The starting design is an antibody Fv modelled against a lipoyl-binding domain-containing protein from Pseudomonadota. Its heavy chain (HC) lies across an acidic loop and the neighbouring strands, and its light chain (LC) covers an adjacent patch.

Target: MATEIIIPSDLWEGDEESVITAWLADDGAQVKEGALIAEIMTAKVQHEISAPASGTLSIAKEQDAIVAKGYVIGTIE

Starting design: VH: QVQLVQSGAEVKKPGASVKVSCKAFGYTFTEYFMHWVRQAPGQGLEWVGWIMPSVGRTNYAQKFQGRVTMTRDTSISTAYMELSRLRSDDTAVYYCARKAGPGVALGIWGQGTMVTVSS VL: DIQMTQSPSSVSASVGDRVTIACRASESVLLDLNWYQQRPGKAPQLLIYAADNLHSGVPSRFSGSGSGTDFTLTINSLQPEDFATYYCQQIWSLPWTFGGGTKLEIK

Backbone model:
């Protein structure tokens, strides 16, 4: 069962978009719960996204994708 | 009131360049991405790319890569899109647009700038 | 690139009717699907984001549904001002792509 990687709804105030600036693990890599796997950036602040589970990372939203709070950016299976 | 106001219509010959401006009102210009979308006469919508005004980072749809340049002047809250080596199939209305609401969705649009490319 | 296919390309309906417009993605976009209304000579206006959420100020007669590859926009109790062209848009992957549009004509 795949676990969705969701941008936390409380990660920043307001309704700004953000952009994925980097993936810190490769598509298909084994990741551990809590490991930093992506960096995203609003106009004001860079944020880090941690793996919500251990398993195989599947990247859905590539670098430079526009995202917002609550959106799925990948899965871990 | 949040508003995007674009420069006026342009008529160009093939091979020329055009630069469209989009001035933002009623919000902090550097807090939101600016997107550009075009629409050929009688046709649908086509995304061109985005610019992040705070730092000038950009991303362009592959078909425009090498011909489009997006810039901004934060001192006058204005975004620009320049398209070079114009062809007749670049004839379109060019819109700037910004996110509105909680989703990744374009809820605020400029009025559009018609660019006509004809020999 | 993800292709978005809308159907029908046009539809005629009467005031008060229910109209349903379909949008199909060439691959799953999960819920990353928006709907826009464009009246003749005007810029598009956002109706629905994330498949089924009404944008602020959009009348409740509009609704969206679907996930993955198949999405619908429904207009309940069609009004004269709903004469327009409707576009779906995926924001799952770059480049963002729009459907070809559905022109709604009021009888």
């Amino acid at each position: 069962m795949a676990t969705e990687i969701i941008i936390p709804s409380d990660l920043w105030e307001g309704d700004e978009e953000s952009v994925i600036t980097a993936w810190l693990a490769d598509d298909g890599a084994q990741v551990k719960e809590g490991a930093l796997i992506a960096e995203i950036m609003t106009a004001k602040v860079q944020h880090e996204i941690s793996a919500p589970a251990s398993g195989t990372l599947s990247i859905a939203k590539e670098q430079d994708a526009i995202v917002a709070k609550g959106y799925v950016i990948g899965t871990i299976e | 009131q949040v508003q995007l106001v674009q420069s006026g219509a342009e008529v160009k010959k093939p091979g020329a360049s055009v630069k469209v401006s989009c001035k933002a009102f009623g919000y902090t210009f550097t807090e939101y991405f600016m997107h550009w979308v075009r629409q050929a006469p009688g046709q649908g919508l086509e995304w061109v790319g985005w610019i992040m005004p705070s730092v000038g980072r950009t991303n362009y749809a592959q078909k425009f890569q090498g011909r489009v340049t997006m810039t901004r002047d934060t001192s006058i809250s204005t975004a620009y899109m320049e398209l070079s080596r114009l062809r007749s199939d670049d004839t379109a209305v060019y819109y700037c647009a910004r996110k509105a609401g909680p989703g990744v969705a374009l809820g605020i649009w400029g009025q559009g700038t018609m660019v006509t490319v004809s020999s | 690139d993800i292709q978005m296919t809308q159907s029908p390309s046009s539809v005629s309906a009467s005031v008060g009717d229910r109209v349903t417009i379909a949008c199909r993605a060439s691959e799953s976009v999960l819920l990353d699907l928006n709907w826009y209304q464009q009246r003749p000579g005007k810029a598009p206006q956002l109706l629905i984001y994330a498949a089924d959420n009404l944008h602020s100020g959009v009348p409740s007669r509009f609704s969206g549904s679907g996930s993955g590859t198949d999405f619908t926009l429904t207009i309940n109790s069609l009004q004269p001002e709903d004469f327009a062209t409707y576009y779906c848009q995926q924001i799952w992957s770059l480049p963002w792509t729009f459907g070809g549009g559905t022109k709604l004509e009021i009888k």

Numbering is sequential along each chain, and residues without an HC or LC label belong to the target. HC F33, HC W50, HC V104 and LC W96 surround I66, while HC Y32 and HC K99 hydrogen bond to D15. Salt bridges join HC R57 to D64 and LC D32 to K61. All structures and binding effects here are computed, not measured. Each variant is made from, and compared with, the best design so far, called the template.

Q: What does HC G101H/LC D32L/LC A50V do?

A: It is predicted to be very harmful, and the variant has no reliable pose. Leucine cannot form the salt bridge between LC D32 and K61, which may matter, although the other two substitutions also add bulk near D15 and Y71.

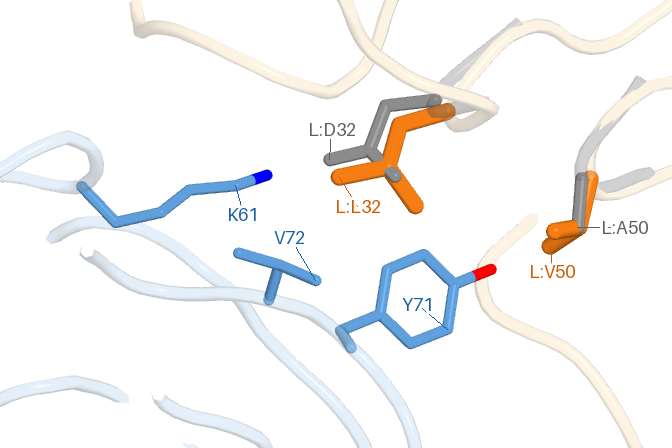
LC D32L/LC A50V on the template's pose near K61, Y71 and V72, with old side chains gray, new ones orange and target residues blue. Dashes in these pictures mark polar contacts in a single prediction; the text follows the consensus of the predictions, so the two can differ.

Q: How does HC S54W/HC K99H/HC V104R fare?

A: This set is predicted to be strongly harmful, leaving the new contacts uncertain. In the template, HC K99 reaches the D15 backbone and HC V104 rests against I66, V67, A68 and Y71. Histidine may fall short, and arginine may suit that largely nonpolar patch poorly.

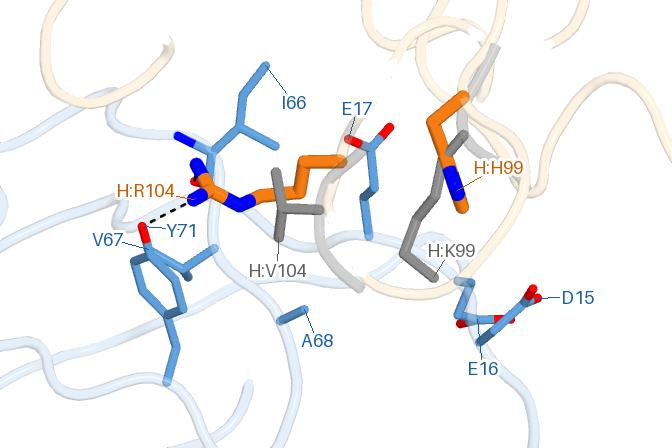
HC K99H/HC V104R beside D15, E17, I66 and Y71.

Q: What follows from HC E31R/LC I91L?

A: Severe harm is predicted, with no dependable placement. Arginine removes the like-charge pairing of HC E31 with E16, but might meet another at nearby K44. Leucine may also disturb how LC I91 sits against Y71.

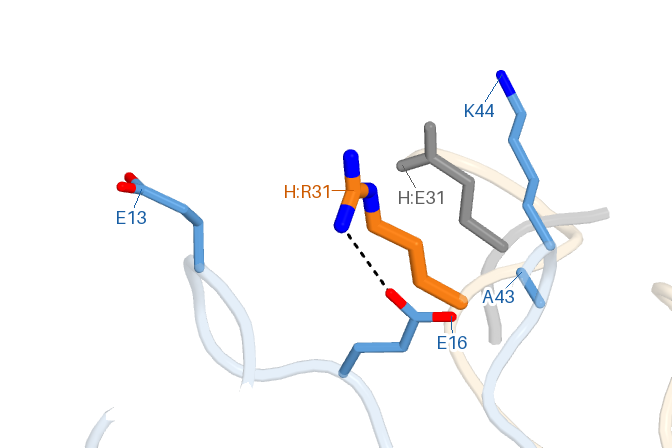
HC E31R with E13, E16, A43 and K44.

Q: What is the effect of HC S54W/HC R57N/LC W92R?

A: It is predicted to be harmful, and the pose is unresolved. Asparagine lacks the charge that HC R57 offers D64, while arginine puts a positive group where LC W92 lies against K61. Either could contribute.

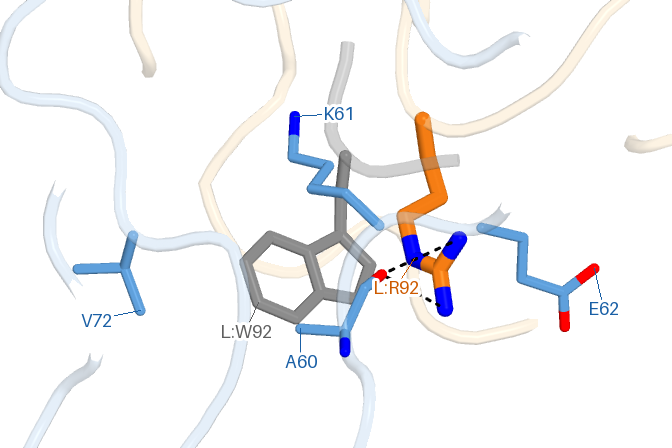
LC W92R near A60, K61, E62 and V72.

Q: How does HC F33Y/LC I91D compare with the template?

A: The pair is predicted to be very harmful, yielding no trustworthy complex. HC F33 nestles among E17, S18, V19 and I66, where an added hydroxyl may fit badly. Aspartate also replaces a nonpolar neighbour of Y71 with a charge.

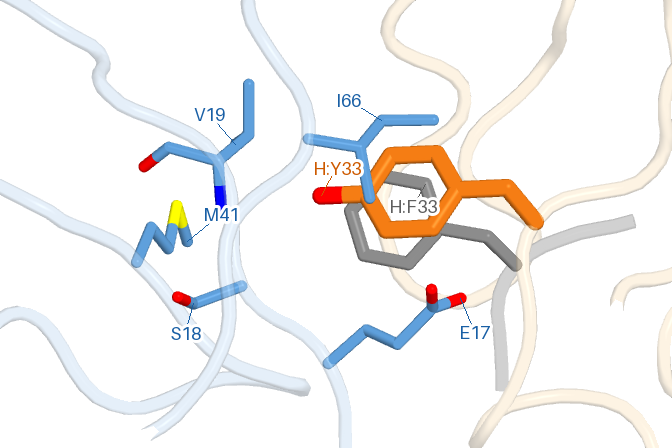
HC F33Y among E17, S18, V19, M41 and I66.

Q: What happens with LC D32S/LC L94E?

A: A strongly harmful effect is predicted, and the new contacts cannot be assigned. Serine gives up the charge that pairs with K61, and glutamate could be repelled by D64, which LC L94 only grazes.

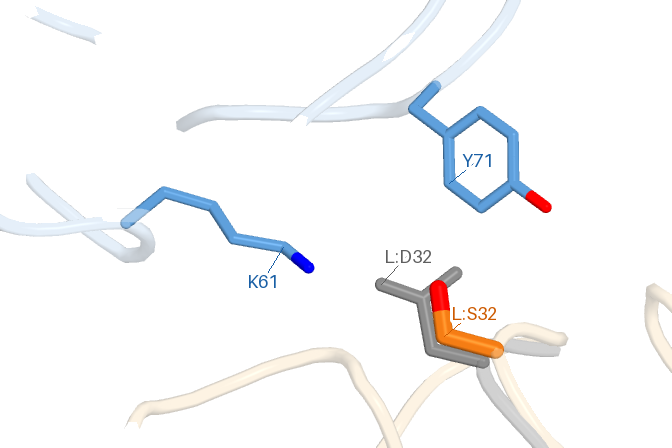
LC D32S on the template's pose, with K61 and Y71.

Q: What about HC F33Y/HC S54G/LC Y49R?

A: These are predicted to be very harmful, with no settled pose. HC S54 and LC Y49 only brush A43 and Y71, so suspicion falls on the closely packed HC F33, though its substitution is not tested alone.

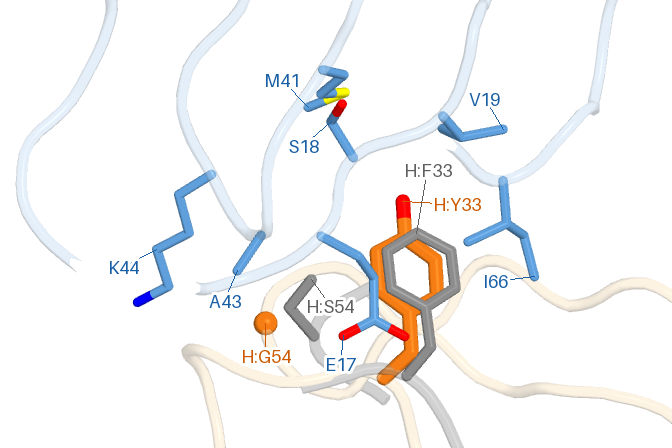
HC F33Y/HC S54G near E17, V19, A43 and I66.

Q: What does HC G103Y/LC W92E do?

A: It is predicted to be harmful. Tyrosine lies against Y71, and glutamate trades tryptophan's packing and backbone hydrogen bond for a salt bridge to K61. Elsewhere, packing is lost between HC V104 and A68, LC L30 and V72, and LC D32 and Y71. The losses apparently outweigh the gains.

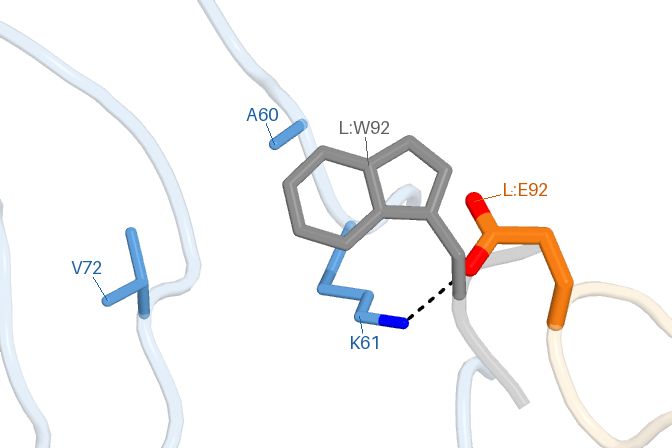
LC W92E beside A60, K61 and V72.

Q: How does HC T30M/HC S54F/HC G101D fare?

A: The prediction is for severe harm, without a credible pose. The original residues hardly touch A43 or D15, so lost contacts do not explain it. Crowding near A43 or repulsion from D15 is possible.

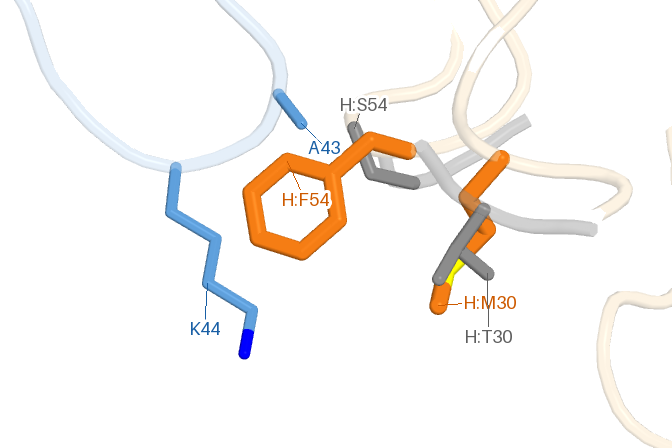
HC T30M/HC S54F near A43 and K44.

Q: What comes of HC K99A/LC D32G/LC W92F?

A: Together they are predicted to be very harmful, and no clear complex emerges. Alanine cannot reach the D15 backbone as lysine does, and glycine cannot form a salt bridge with K61, so the variant probably loses an anchor on each chain.

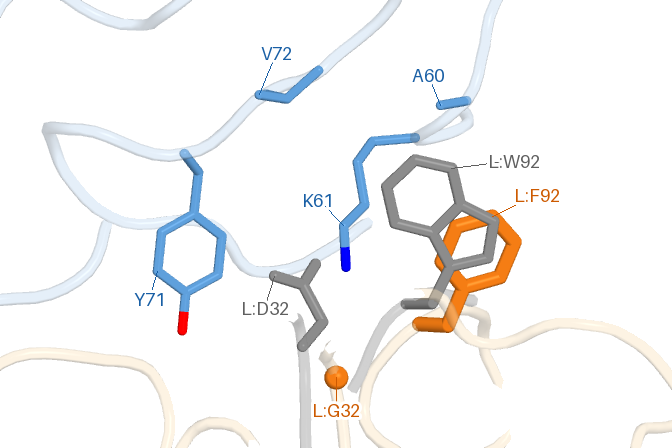
LC D32G/LC W92F with A60, K61, Y71 and V72.

Q: What is the effect of HC G103W/LC L94K?

A: It is predicted to be harmless but no advance, so the template stays. From positions that scarcely touched the target, tryptophan now covers G70 and Y71 and lysine pairs with D64. However, the pose shifts and HC Y32 leaves D15 and E16 for E17, perhaps offsetting those gains.

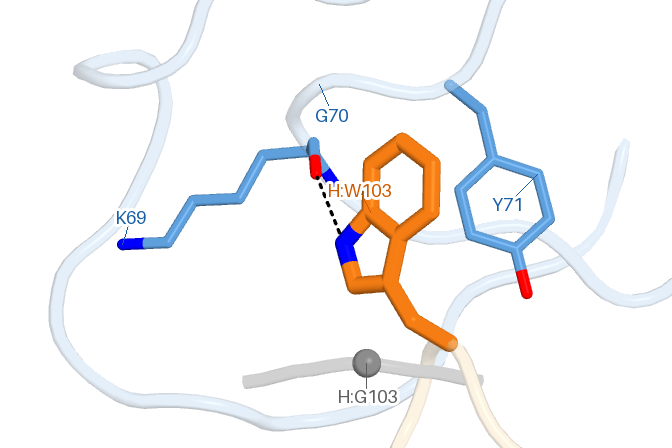
HC G103W beside K69, G70 and Y71.

Q: What happens with HC K99G/HC P102G/LC D32G?

A: This variant is predicted to be strongly harmful and cannot be placed reliably. The side chains that hold D15 and K61 are gone, and the extra glycines may also loosen the third HC binding loop.

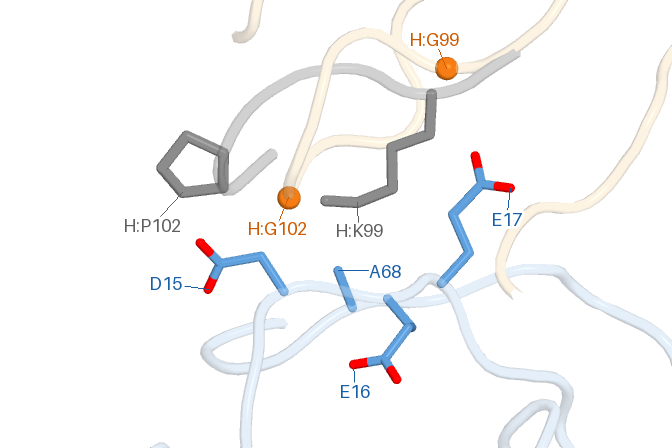
HC K99G/HC P102G near D15, E16, E17 and A68.

Q: How does HC K99N/HC V104W/LC W96M compare?

A: Substantial harm is predicted, with the pose in doubt. Asparagine is shorter than lysine and offers the acidic loop no positive charge. The other substitutions reshape two side chains that meet I66, possibly spoiling the fit there.

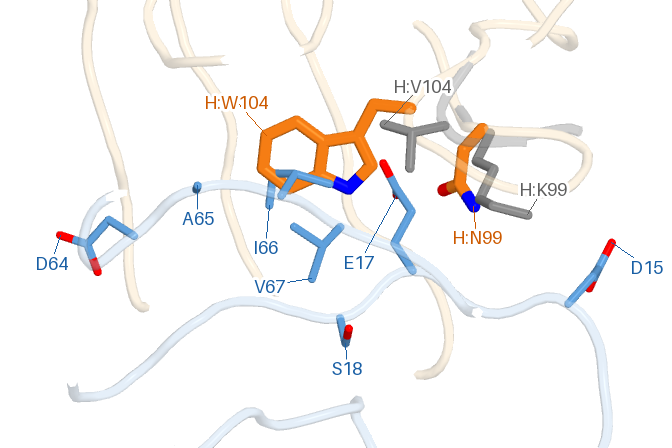
HC K99N/HC V104W on the template's pose, with D15, E17, I66 and V67.

Q: What follows from HC G103D/LC W92F?

A: The pair is predicted to be helpful and becomes the template. Local contacts do not explain why: aspartate only skims A68 and Y71, and phenylalanine touches A60 and K61 less than tryptophan does. Elsewhere, HC E31 gains packing on E16 and a backbone hydrogen bond with E17, and HC Y32 moves to E17, but the same changes accompany HC G103W/LC L94K without benefit. The earlier harm from a set containing LC W92F now looks more likely to stem from HC K99A or LC D32G.

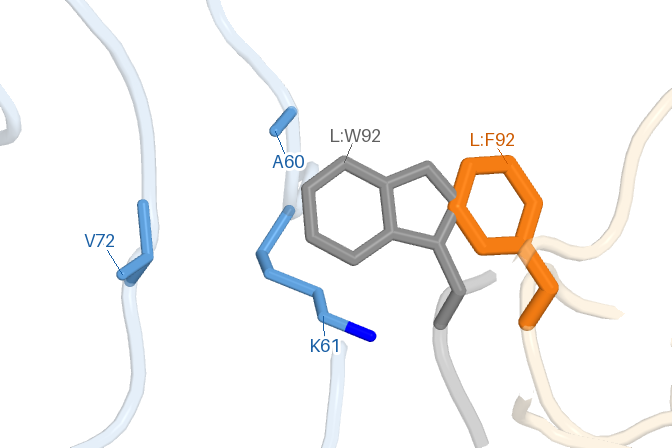
LC W92F next to A60, K61 and V72.

Q: What does HC F33Y/HC W50M/LC L94V do?

A: It is predicted to be very harmful. Tyrosine keeps E17 and V19 but loses S18 and I66, while methionine keeps I66 but loses V19 and D64. Valine still meets D64, and HC R57 slips off T21. Thinner packing across the strands is a plausible cause.

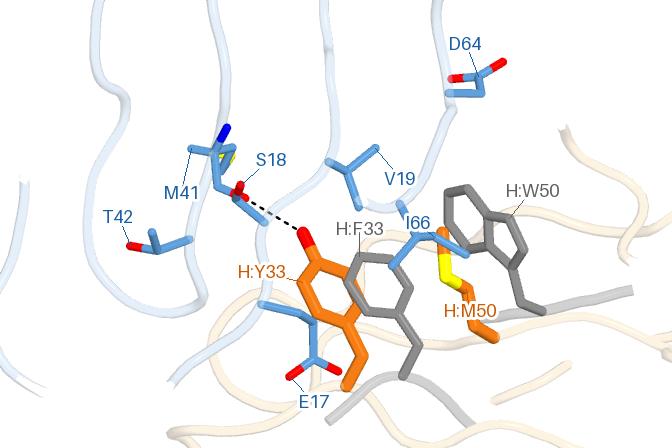
HC F33Y/HC W50M among E17, S18, V19, D64 and I66.

Q: What about HC M34I/HC V104I/LC D32E?

A: These are predicted to be helpful, and all three join the template. Glutamate preserves the K61 salt bridge with a longer reach. Neither HC position touches the target steadily just before or after this step, so the contacts leave the gain unexplained.

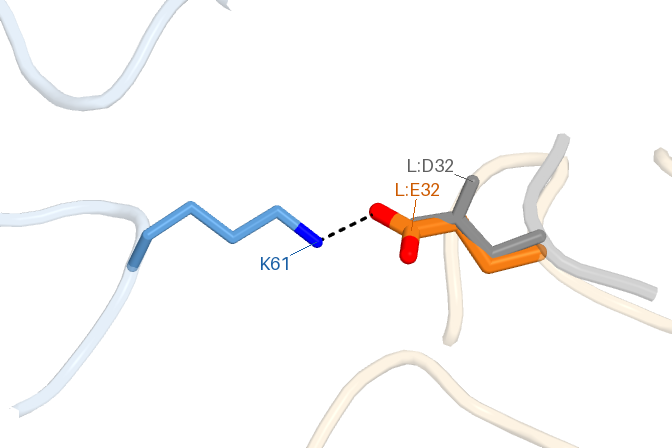
LC D32E with K61.

Q: How does HC S54R/HC R57G/HC D103I fare?

A: A strongly harmful result is predicted, with no dependable pose. In the template, HC S54 hydrogen bonds to the A43 backbone, HC R57 pairs with D64, and HC D103 hydrogen bonds to Y71. Replacing all three probably removes too much polar support.

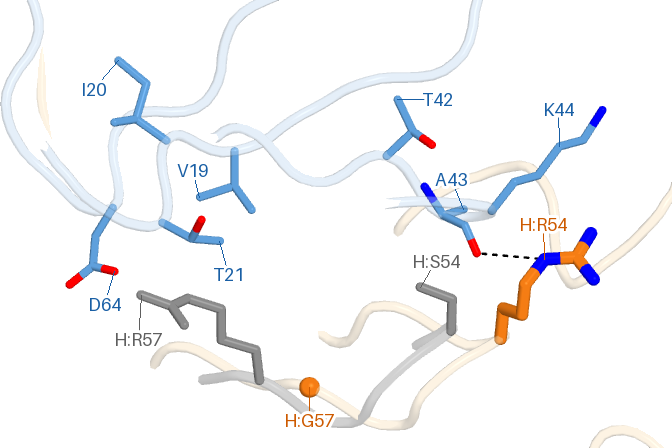
HC S54R/HC R57G near T21, A43, K44 and D64.

Q: What comes of HC E31D/HC W50L/LC I91T?

A: The set is predicted to be helpful and is carried forward. Aspartate stays near E16 and loses the backbone bond with E17, but gains a salt bridge to K44. Threonine's backbone hydrogen bonds to K61, while LC E32 settles against Y71 and LC F92 against K61. Leucine retains only I66, and the contacts of HC M52 with T42, HC R57 with T21 and HC N59 with D64 are lost. The gains seem to prevail, though no single substitution can be credited.

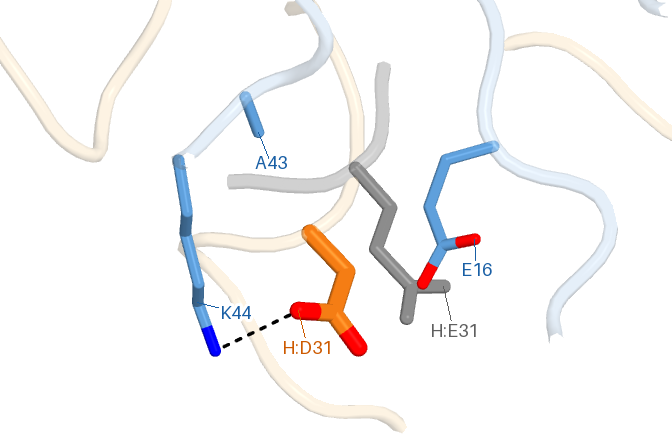
HC E31D beside E16, A43 and K44.

This variant is the best overall and is predicted to be far better than the start. It carries HC E31D/M34I/W50L/G103D/V104I and LC D32E/I91T/W92F.

Final design: VH: QVQLVQSGAEVKKPGASVKVSCKAFGYTFTDYFIHWVRQAPGQGLEWVGLIMPSVGRTNYAQKFQGRVTMTRDTSISTAYMELSRLRSDDTAVYYCARKAGPDIALGIWGQGTMVTVSS VL: DIQMTQSPSSVSASVGDRVTIACRASESVLLELNWYQQRPGKAPQLLIYAADNLHSGVPSRFSGSGSGTDFTLTINSLQPEDFATYYCQQTFSLPWTFGGGTKLEIK

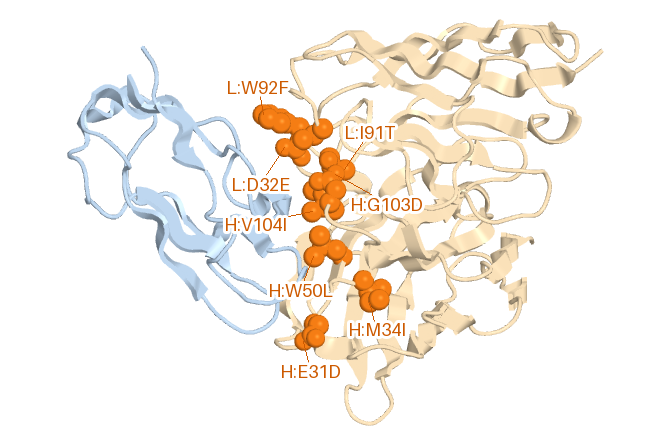
The final complex, with the target pale blue, the binder pale orange and side chains that differ from the start as orange spheres.

The predictions favor a nonpolar centre ringed by complementary charges, though every substitution comes in a group and single-position lessons are inferences. At the centre, HC F33, HC L50, HC I104 and LC W96 enclose I66. Around it, the favored designs keep HC K99 at D15, HC R57 at D64 and an acid at LC position 32 facing K61. Small polar side chains complete the rim, with HC D31 meeting K44, HC S54 meeting A43 and HC D103 meeting Y71. Aromatic HC Y32 lies along the acidic loop, while LC T91 and aromatic LC F92 offer their backbones to K61.

The predictions disfavor variants that strip the charge from HC 57, HC 99 or LC 32, put tyrosine at HC 33, replace HC S54 or HC G101, or place arginine or tryptophan at HC 104. An added salt bridge or larger ring does not guarantee a predicted gain, and the favored sets mostly make modest changes in size and shape while keeping the existing charge pairs.